User: The site on this nuclear transport factor 2 family protein from Apibacter mixes greasy side chains, positive charges and exposed backbone. How can a minibinder cover the greasy parts while satisfying the polar ones?

Target: MQLNIKNKNIQLEEAIKQSIRQLIHSMVQNDLNTIDKLLDKDFTLTHITGYVQSKSEWLDNMRSEKMKYYSSKETELYLKINYNKAIVLIRNYIDANIGGSRKNWRLQQKFELDNRDTSWIITKSVASLF

Starting binder: DEELEEARKALEALRNADTEKVIKYLRKYNPGLADEFANAGPFELIGLWEELYDKIYDWVEEEEEKRRKKQ

Backbone model:
Amino acid sequence: MQLNIKNKNIQLEEAIKQSIRQLIHSMVQNDLNTIDKLLDKDFTLTHITGYVQSKSEWLDNMRSEKMKYYSSKETELYLKINYNKAIVLIRNYIDANIGGSRKNWRLQQKFELDNRDTSWIITKSVASLF
Amino acid sequence: DEELEEARKALEALRNADTEKVIKYLRKYNPGLADEFANAGPFELIGLWEELYDKIYDWVEEEEEKRRKKQ
Repeated sequence: MQLNIKNKNIQLEEAIKQSIRQLIHSMVQNDLNTIDKLLDKDFTLTHITGYVQSKSEWLDNMRSEKMKYYSSKETELYLKINYNKAIVLIRNYIDANIGGSRKNWRLQQKFELDNRDTSWIITKSVASLF
Repeated sequence: DEELEEARKALEALRNADTEKVIKYLRKYNPGLADEFANAGPFELIGLWEELYDKIYDWVEEEEEKRRKKQ
């Protein structure tokens, strides 16, 4: 009984982490089709300044290379699960060009996810500096 | 030291997207950059924000290390 509950929690946590890590990997690969599938239709990205982008704006900026990601190095990841919702706080060093500024960014991203049938869909991202 | 404490508060404001506190800090220490921040488009501001953060972050780290070496 307890072992089965613990195994399900581990599988649940790994699925959530995989959705986030797949998103970040797809950002670096510029794989917009995979990003589109991982994101809710109403997904928003809040930048470090508080500026909010829609899903379509973010995808367009990546398609035009106004936002281009070259590499990422994960340093920390924290996860909380509440029924069909999850929050992931992840810290990365990201080599990216954002609006003509190519830098190695110290980015903390707070992701919100919903469990939808067989997958965890990313519904919101809030970026801050660390 | 007042400057070091204000720089620490500026780093916190930058981490929290608190534009009002960031501009208040800049009006005291770099009024020209405060104007640039106030006039920047939202995409341009993202780069300026990170650049300011890095500069203050590096300065604070150096000042704190100097104080540790004095002890």

Model: It starts out mainly using its fourth helix. All structures and outcomes here are computed, and none has been checked by experiment.

User: Round one makes Phe43Tyr, Glu50Met, Tyr53Asn and Tyr57Lys. On the target, Phe43 touches a patch around Met67 and Ile98, Glu50 pairs with Lys103, Tyr53 meets Leu129 and Phe130, and Tyr57 hydrogen-bonds to Arg106. Positive, negative or null for affinity?

Model: Null, as predicted, so the start remains the running best. Tyr43 hydrogen-bonds to target Gln53, Glu57 and Asn61, perhaps offsetting the lost salt bridge and lost grip on Phe130 and Arg106.

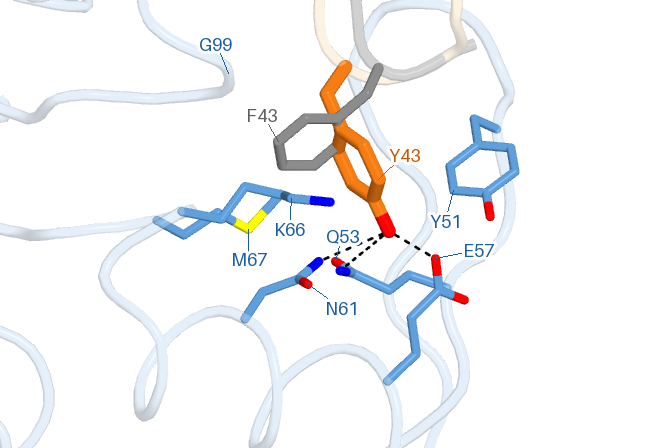
Phe43Tyr near target Gln53, Glu57 and Asn61, with the old side chain gray, the new orange and the target blue. In every panel, a dashed line is a polar contact in that particular model; the text counts only contacts that most of the models share.

User: The binder's loop residue Ala17 rests on target Thr49. Would you expect Ala17Ile to destabilise the complex?

Model: Yes, greatly, in the prediction. Isoleucine also reaches target Ile48 and Gly50, but its branched side chain may sit awkwardly in this loop.

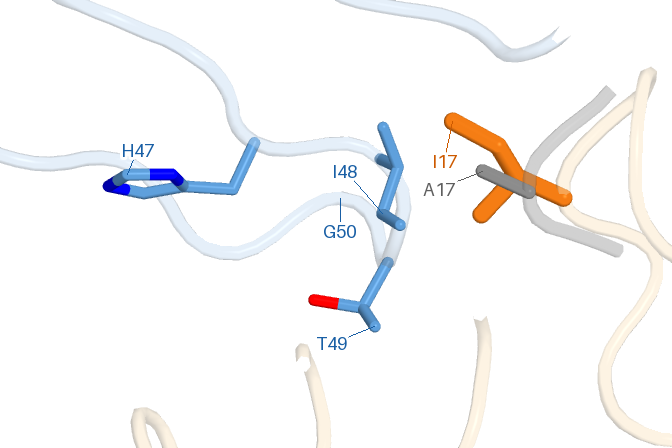
Ala17Ile beside target Ile48, Thr49 and Gly50.

User: Binder Tyr53 lies against target Leu129 and Phe130, hydrogen-bonding to the latter's backbone. Is Tyr53Ile a weaker or stronger partner?

Model: Much weaker, the model suggests. Isoleucine makes no lasting contact, and binder Glu50 loses its salt bridge. It probably lacks tyrosine's reach as well as its hydroxyl.

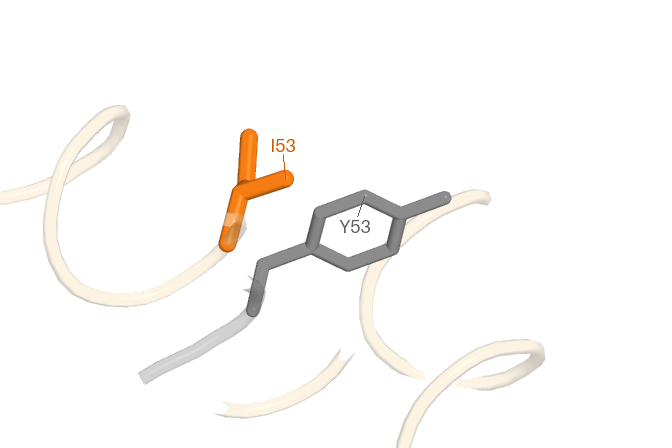
Tyr53Ile, with the old binder overlaid on the new pose.

User: Binder Phe43 touches target Asn61, Lys66, Met67, Ile98 and Gly99. Does Phe43Leu bind more strongly or weakly than the running best?

Model: Neither, it is predicted about on par and is not kept. Leucine holds only Lys66 and Met67, so partial coverage seems tolerable.

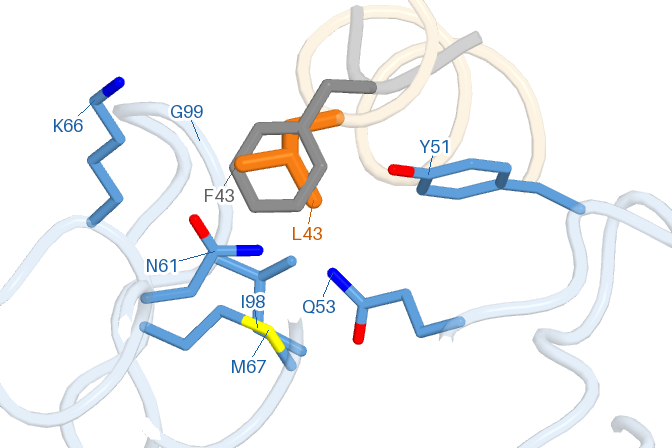
Phe43Leu near target Lys66, Met67 and Ile98.

User: Rate Tyr53Ser, again replacing the ring against target Leu129 and Phe130.

Model: Negative for predicted affinity. Serine has a hydroxyl but makes no stable contact, presumably being too short.

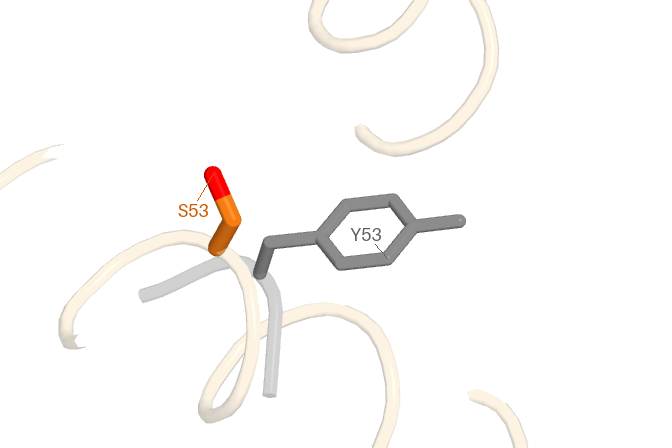
Tyr53Ser, with the old binder superimposed on the new pose.

User: Arg15, in the binder's first helix, leans on target Leu129. Would Arg15Glu destabilise the complex?

Model: Yes, a large loss is predicted. Glutamate loses that contact, and binder Tyr53 stops packing against target Phe130. Arginine's length or charge may support this corner.

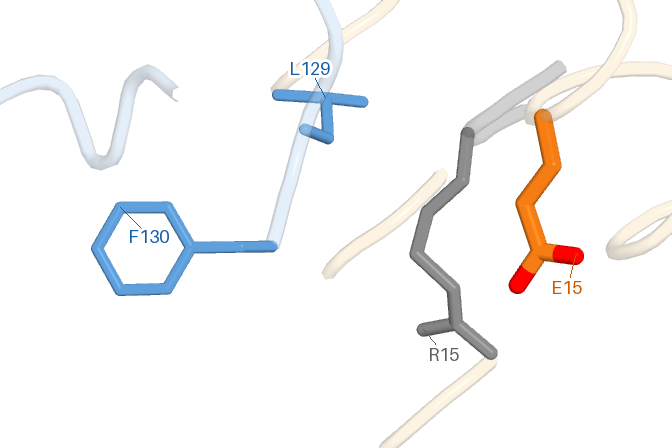
Arg15Glu near target Leu129 and Phe130.

User: Next come Ala17Ser, Pro42Ile, Glu50Gln and Glu51Arg. The old residues touch target Thr49, Tyr51, Lys103 with Trp105, and, faintly, Lys103, respectively. A weaker or stronger partner?

Model: Weaker, by the prediction. Despite new hydrogen bonds to target Ile48, Asn104 and Ser101, the salt bridge goes and Arg51 brings positive charge near Lys103. Repulsion is plausible, though no change is isolated.

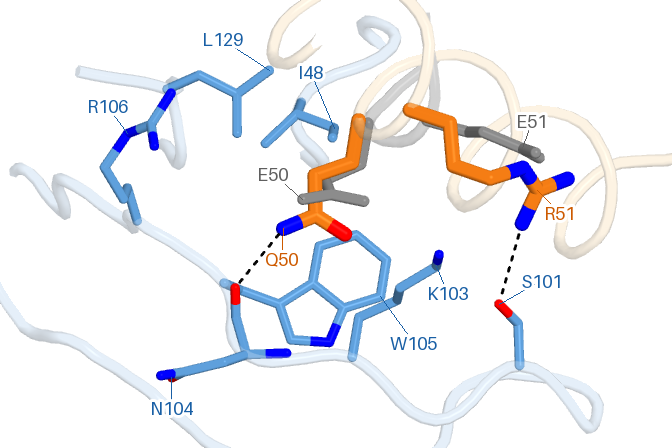
Glu50Gln and Glu51Arg near target Ser101, Lys103 and Asn104.

User: How do Leu14Phe, Thr19Phe, Leu45Phe and Glu50Leu compare with the running best? Leu14 grazes target Ile48, Thr19 grazes Thr49, Leu45 rests on Thr49, and Glu50 pairs with Lys103.

Model: Predicted binding is far weaker, with no reliable placement of the binder. The added rings may crowd the interface or the fold.

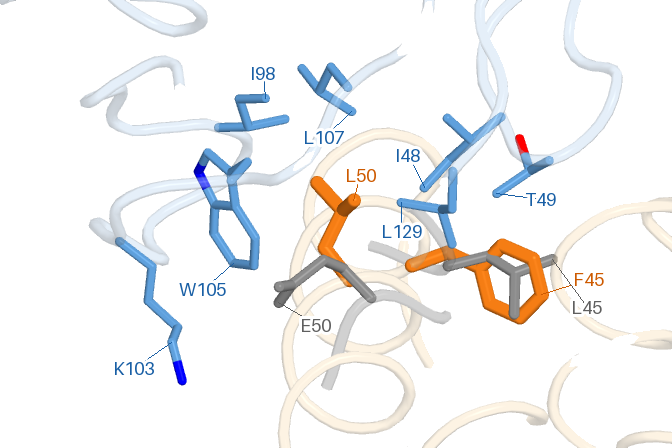
Glu50Leu and Leu45Phe near target Thr49, Lys103 and Trp105.

User: Rate Ala17Phe, Pro42His, Glu50Gln and Tyr57His, at positions touching target Thr49, Tyr51, Lys103 and Arg106, respectively.

Model: Negative, the model indicates. Phe17 spreads across target Thr46, Ile48 and Val126 to Ser128, but the salt bridge disappears and His57 only brushes Arg106. Those losses may outweigh the extra coverage.

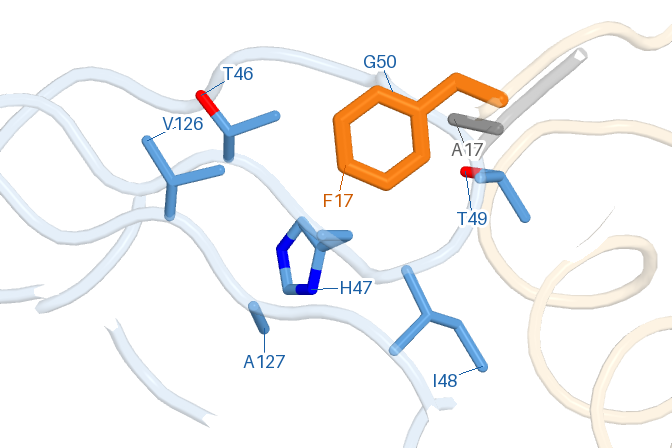
Ala17Phe near target Thr46, Ile48 and Val126.

User: Gly47, in the binder's fourth helix, hardly reaches target Ser101, Lys103 and Trp105. Would Gly47Asn destabilise the complex?

Model: No, it is predicted to stabilise it, and this becomes the running best. Asparagine hydrogen-bonds to target Lys103 and the Ile98 backbone, while binder Glu51 takes over the salt bridge from Glu50. The amide probably fills a gap lined with polar partners.

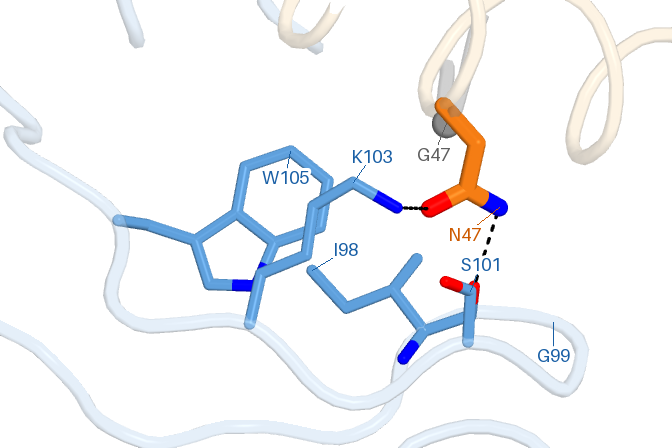
Gly47Asn near target Ile98 and Lys103.

User: On that design come Phe43Trp, Trp49Phe, Glu50His and Glu51Asp. On the target, Phe43 covers the Met67 patch, Trp49 touches Ile48 and Thr49, Glu50 touches Lys103 and Trp105, and Glu51 pairs with Lys103. Weaker or stronger?

Model: Stronger in the prediction, so all four are carried forward. Trp43 extends to target His47, Tyr51 and Gln53, and His50 hydrogen-bonds to the Asn104 backbone. Phe49 and Asp51 preserve their predecessors' roles, while binder Asn47 now packs against Lys103 without hydrogen-bonding to it. Broader coverage may help, but the credit belongs to the set.

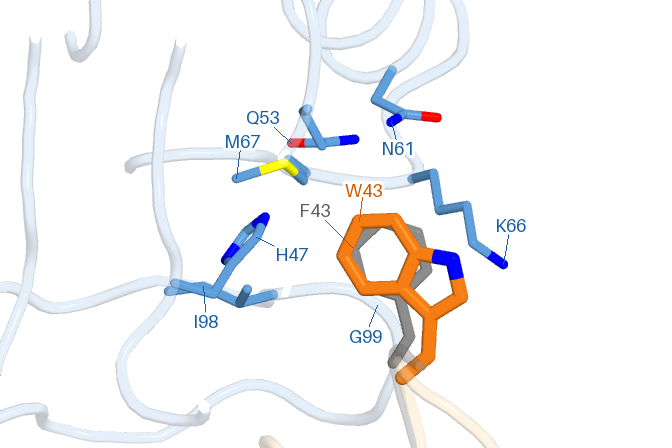
Phe43Trp near target His47, Gln53, Met67 and Ile98.

User: How do Ala17Trp, Asn47Tyr, Phe49Asn and Tyr53Asp compare with the running best? The old residues meet target Thr49, Ile98, Ile48 and Phe130, respectively.

Model: Binding is expected to be far weaker, and no trustworthy pose emerges. Rings replace small residues while polar groups replace rings, possibly spoiling both shape and chemistry.

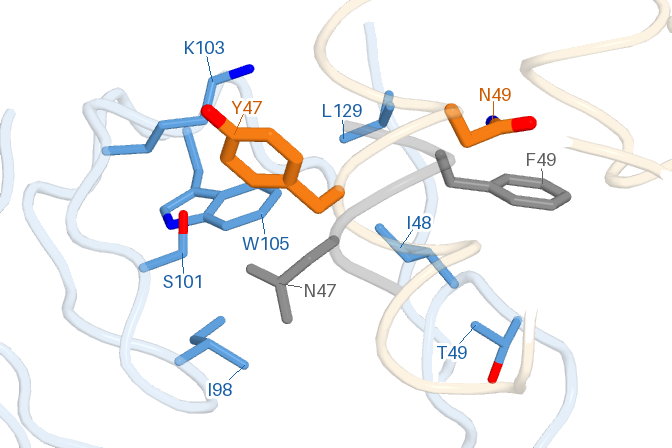
Asn47Tyr and Phe49Asn near target Ile48, Thr49 and Ile98.

User: Rate Leu45Val, Phe49Met, Tyr53Val and Tyr57Ile. Leu45 and Phe49 touch target Thr49, Tyr53 holds Phe130, and Tyr57 holds Arg106.

Model: Strongly negative for predicted affinity, with the pose left uncertain. Losing aromatic surface may contribute, as may valine and isoleucine, whose branching near the backbone suits helices less well.

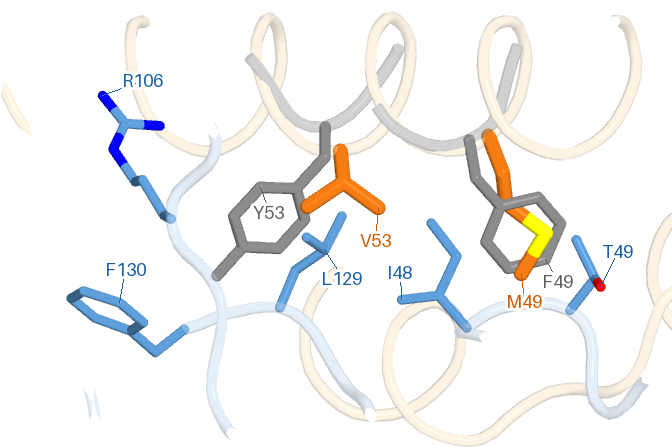
Phe49Met and Tyr53Val near target Ile48, Leu129 and Phe130.

User: Would Ile46Thr, Asn47Ser, His50Asp and Tyr53Leu destabilise the complex? Ile46 lies against target Ile48 and Trp105, while the others hydrogen-bond to the target backbone at Ile98, Asn104 and Phe130.

Model: Yes, severely, in the model, which finds no dependable arrangement. The set probably sacrifices hydrophobic packing and backbone hydrogen bonds together.

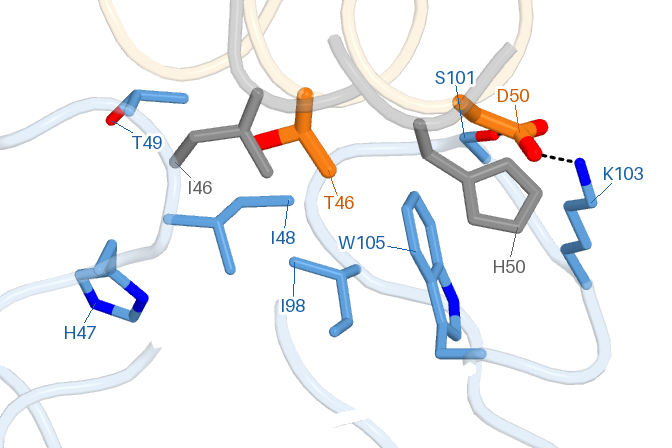
Ile46Thr and His50Asp near target Ile48, Lys103 and Trp105.

User: Binder Asp51 forms a salt bridge with target Lys103. Is Asp51Pro a weaker or stronger partner?

Model: Much weaker, as computed. Proline only skims Lys103, binder His50 switches backbone partners, and Tyr57 loses its hydrogen bond to target Arg106. Besides removing the charge, proline likely distorts the helix.

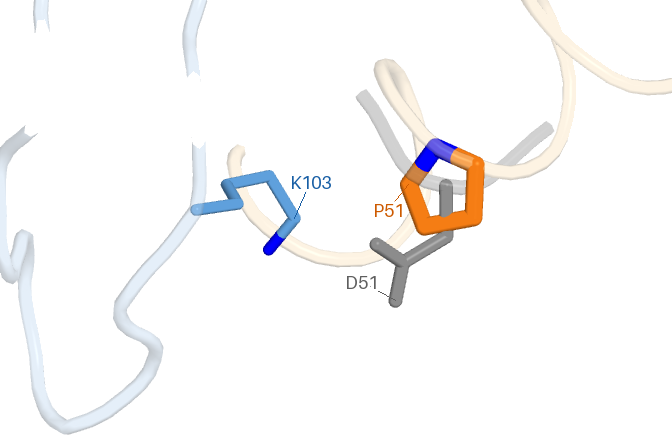
Asp51Pro beside target Lys103.

User: How do Leu14Val, Leu45Ile, Asp51Gly and Tyr53Thr compare with the running best? Leu14 brushes target Ile48 and Leu129, Leu45 touches Thr49, Asp51 pairs with Lys103, and Tyr53 holds Phe130.

Model: Far weaker binding is predicted, without a credible pose. The acid and ring are gone, and glycine may loosen the helix, but these effects cannot be separated.

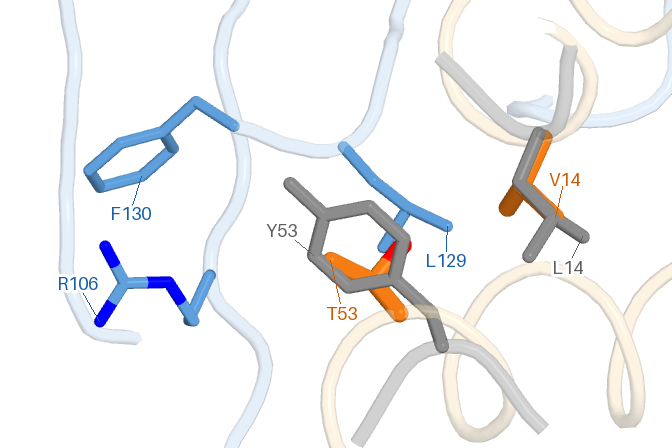
Tyr53Thr and Leu14Val, overlaid on the earlier pose, near target Arg106, Leu129 and Phe130.

User: Rate Ala17Val, in the loop touching target Thr49.

Model: Strongly negative in the prediction. Valine still touches Thr49, so contacts do not explain it. As with isoleucine, branching may strain the loop.

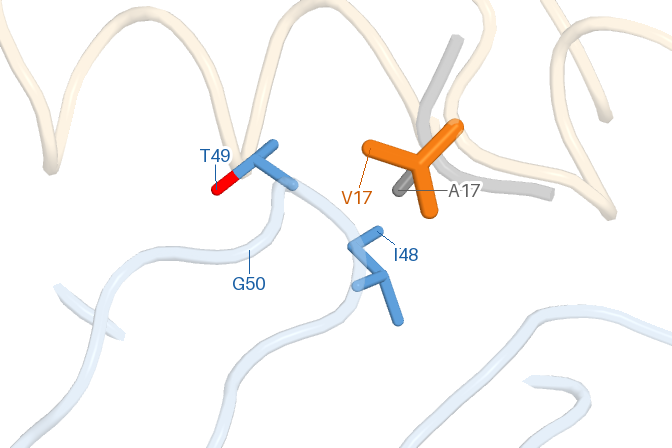
Ala17Val beside target Ile48, Thr49 and Gly50.

User: Which design is best overall?

Model: The one from round eleven, with Phe43Trp, Gly47Asn, Trp49Phe, Glu50His and Glu51Asp. Its interface is confidently modelled, and its predicted binding is far better than the start's.

Final binder: DEELEEARKALEALRNADTEKVIKYLRKYNPGLADEFANAGPWELINLFHDLYDKIYDWVEEEEEKRRKKQ

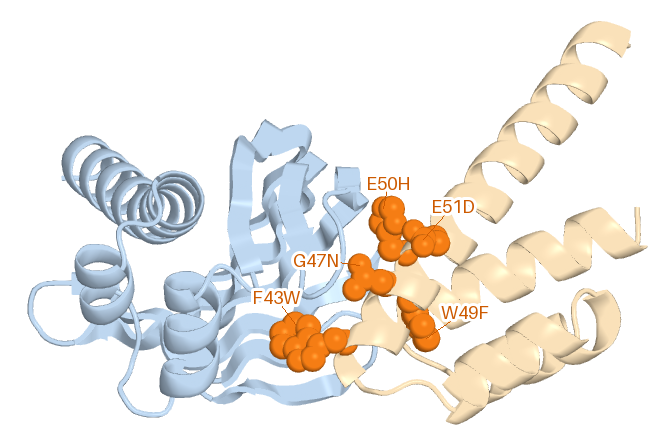
The final complex, with the target pale blue, the binder pale orange and changed side chains as orange spheres.

User: What does this target want from a binder?

Model: The predictions favor a helix combining hydrophobic cover with well-placed polar groups. Binder position 43 accepts varied side chains, with tryptophan covering the most of the Met67 patch. Leu45, Ile46 and an aromatic at 49 cover target Ile48 and Thr49. Asn47 and His50 bond to exposed target backbone, and an acid at 51 pairs with Lys103. Binder Arg15 and Tyr53 hold the corner at target Leu129, with Tyr57 against Arg106.

The predictions favor keeping alanine at 17 and avoiding branched residues there, an acid at 15 and proline at 51. Positive charge facing target Lys103 is suspect, and shortening Tyr53 is costly on its own, although asparagine is tolerated in one combination. Extra contact alone does not ensure better predicted binding.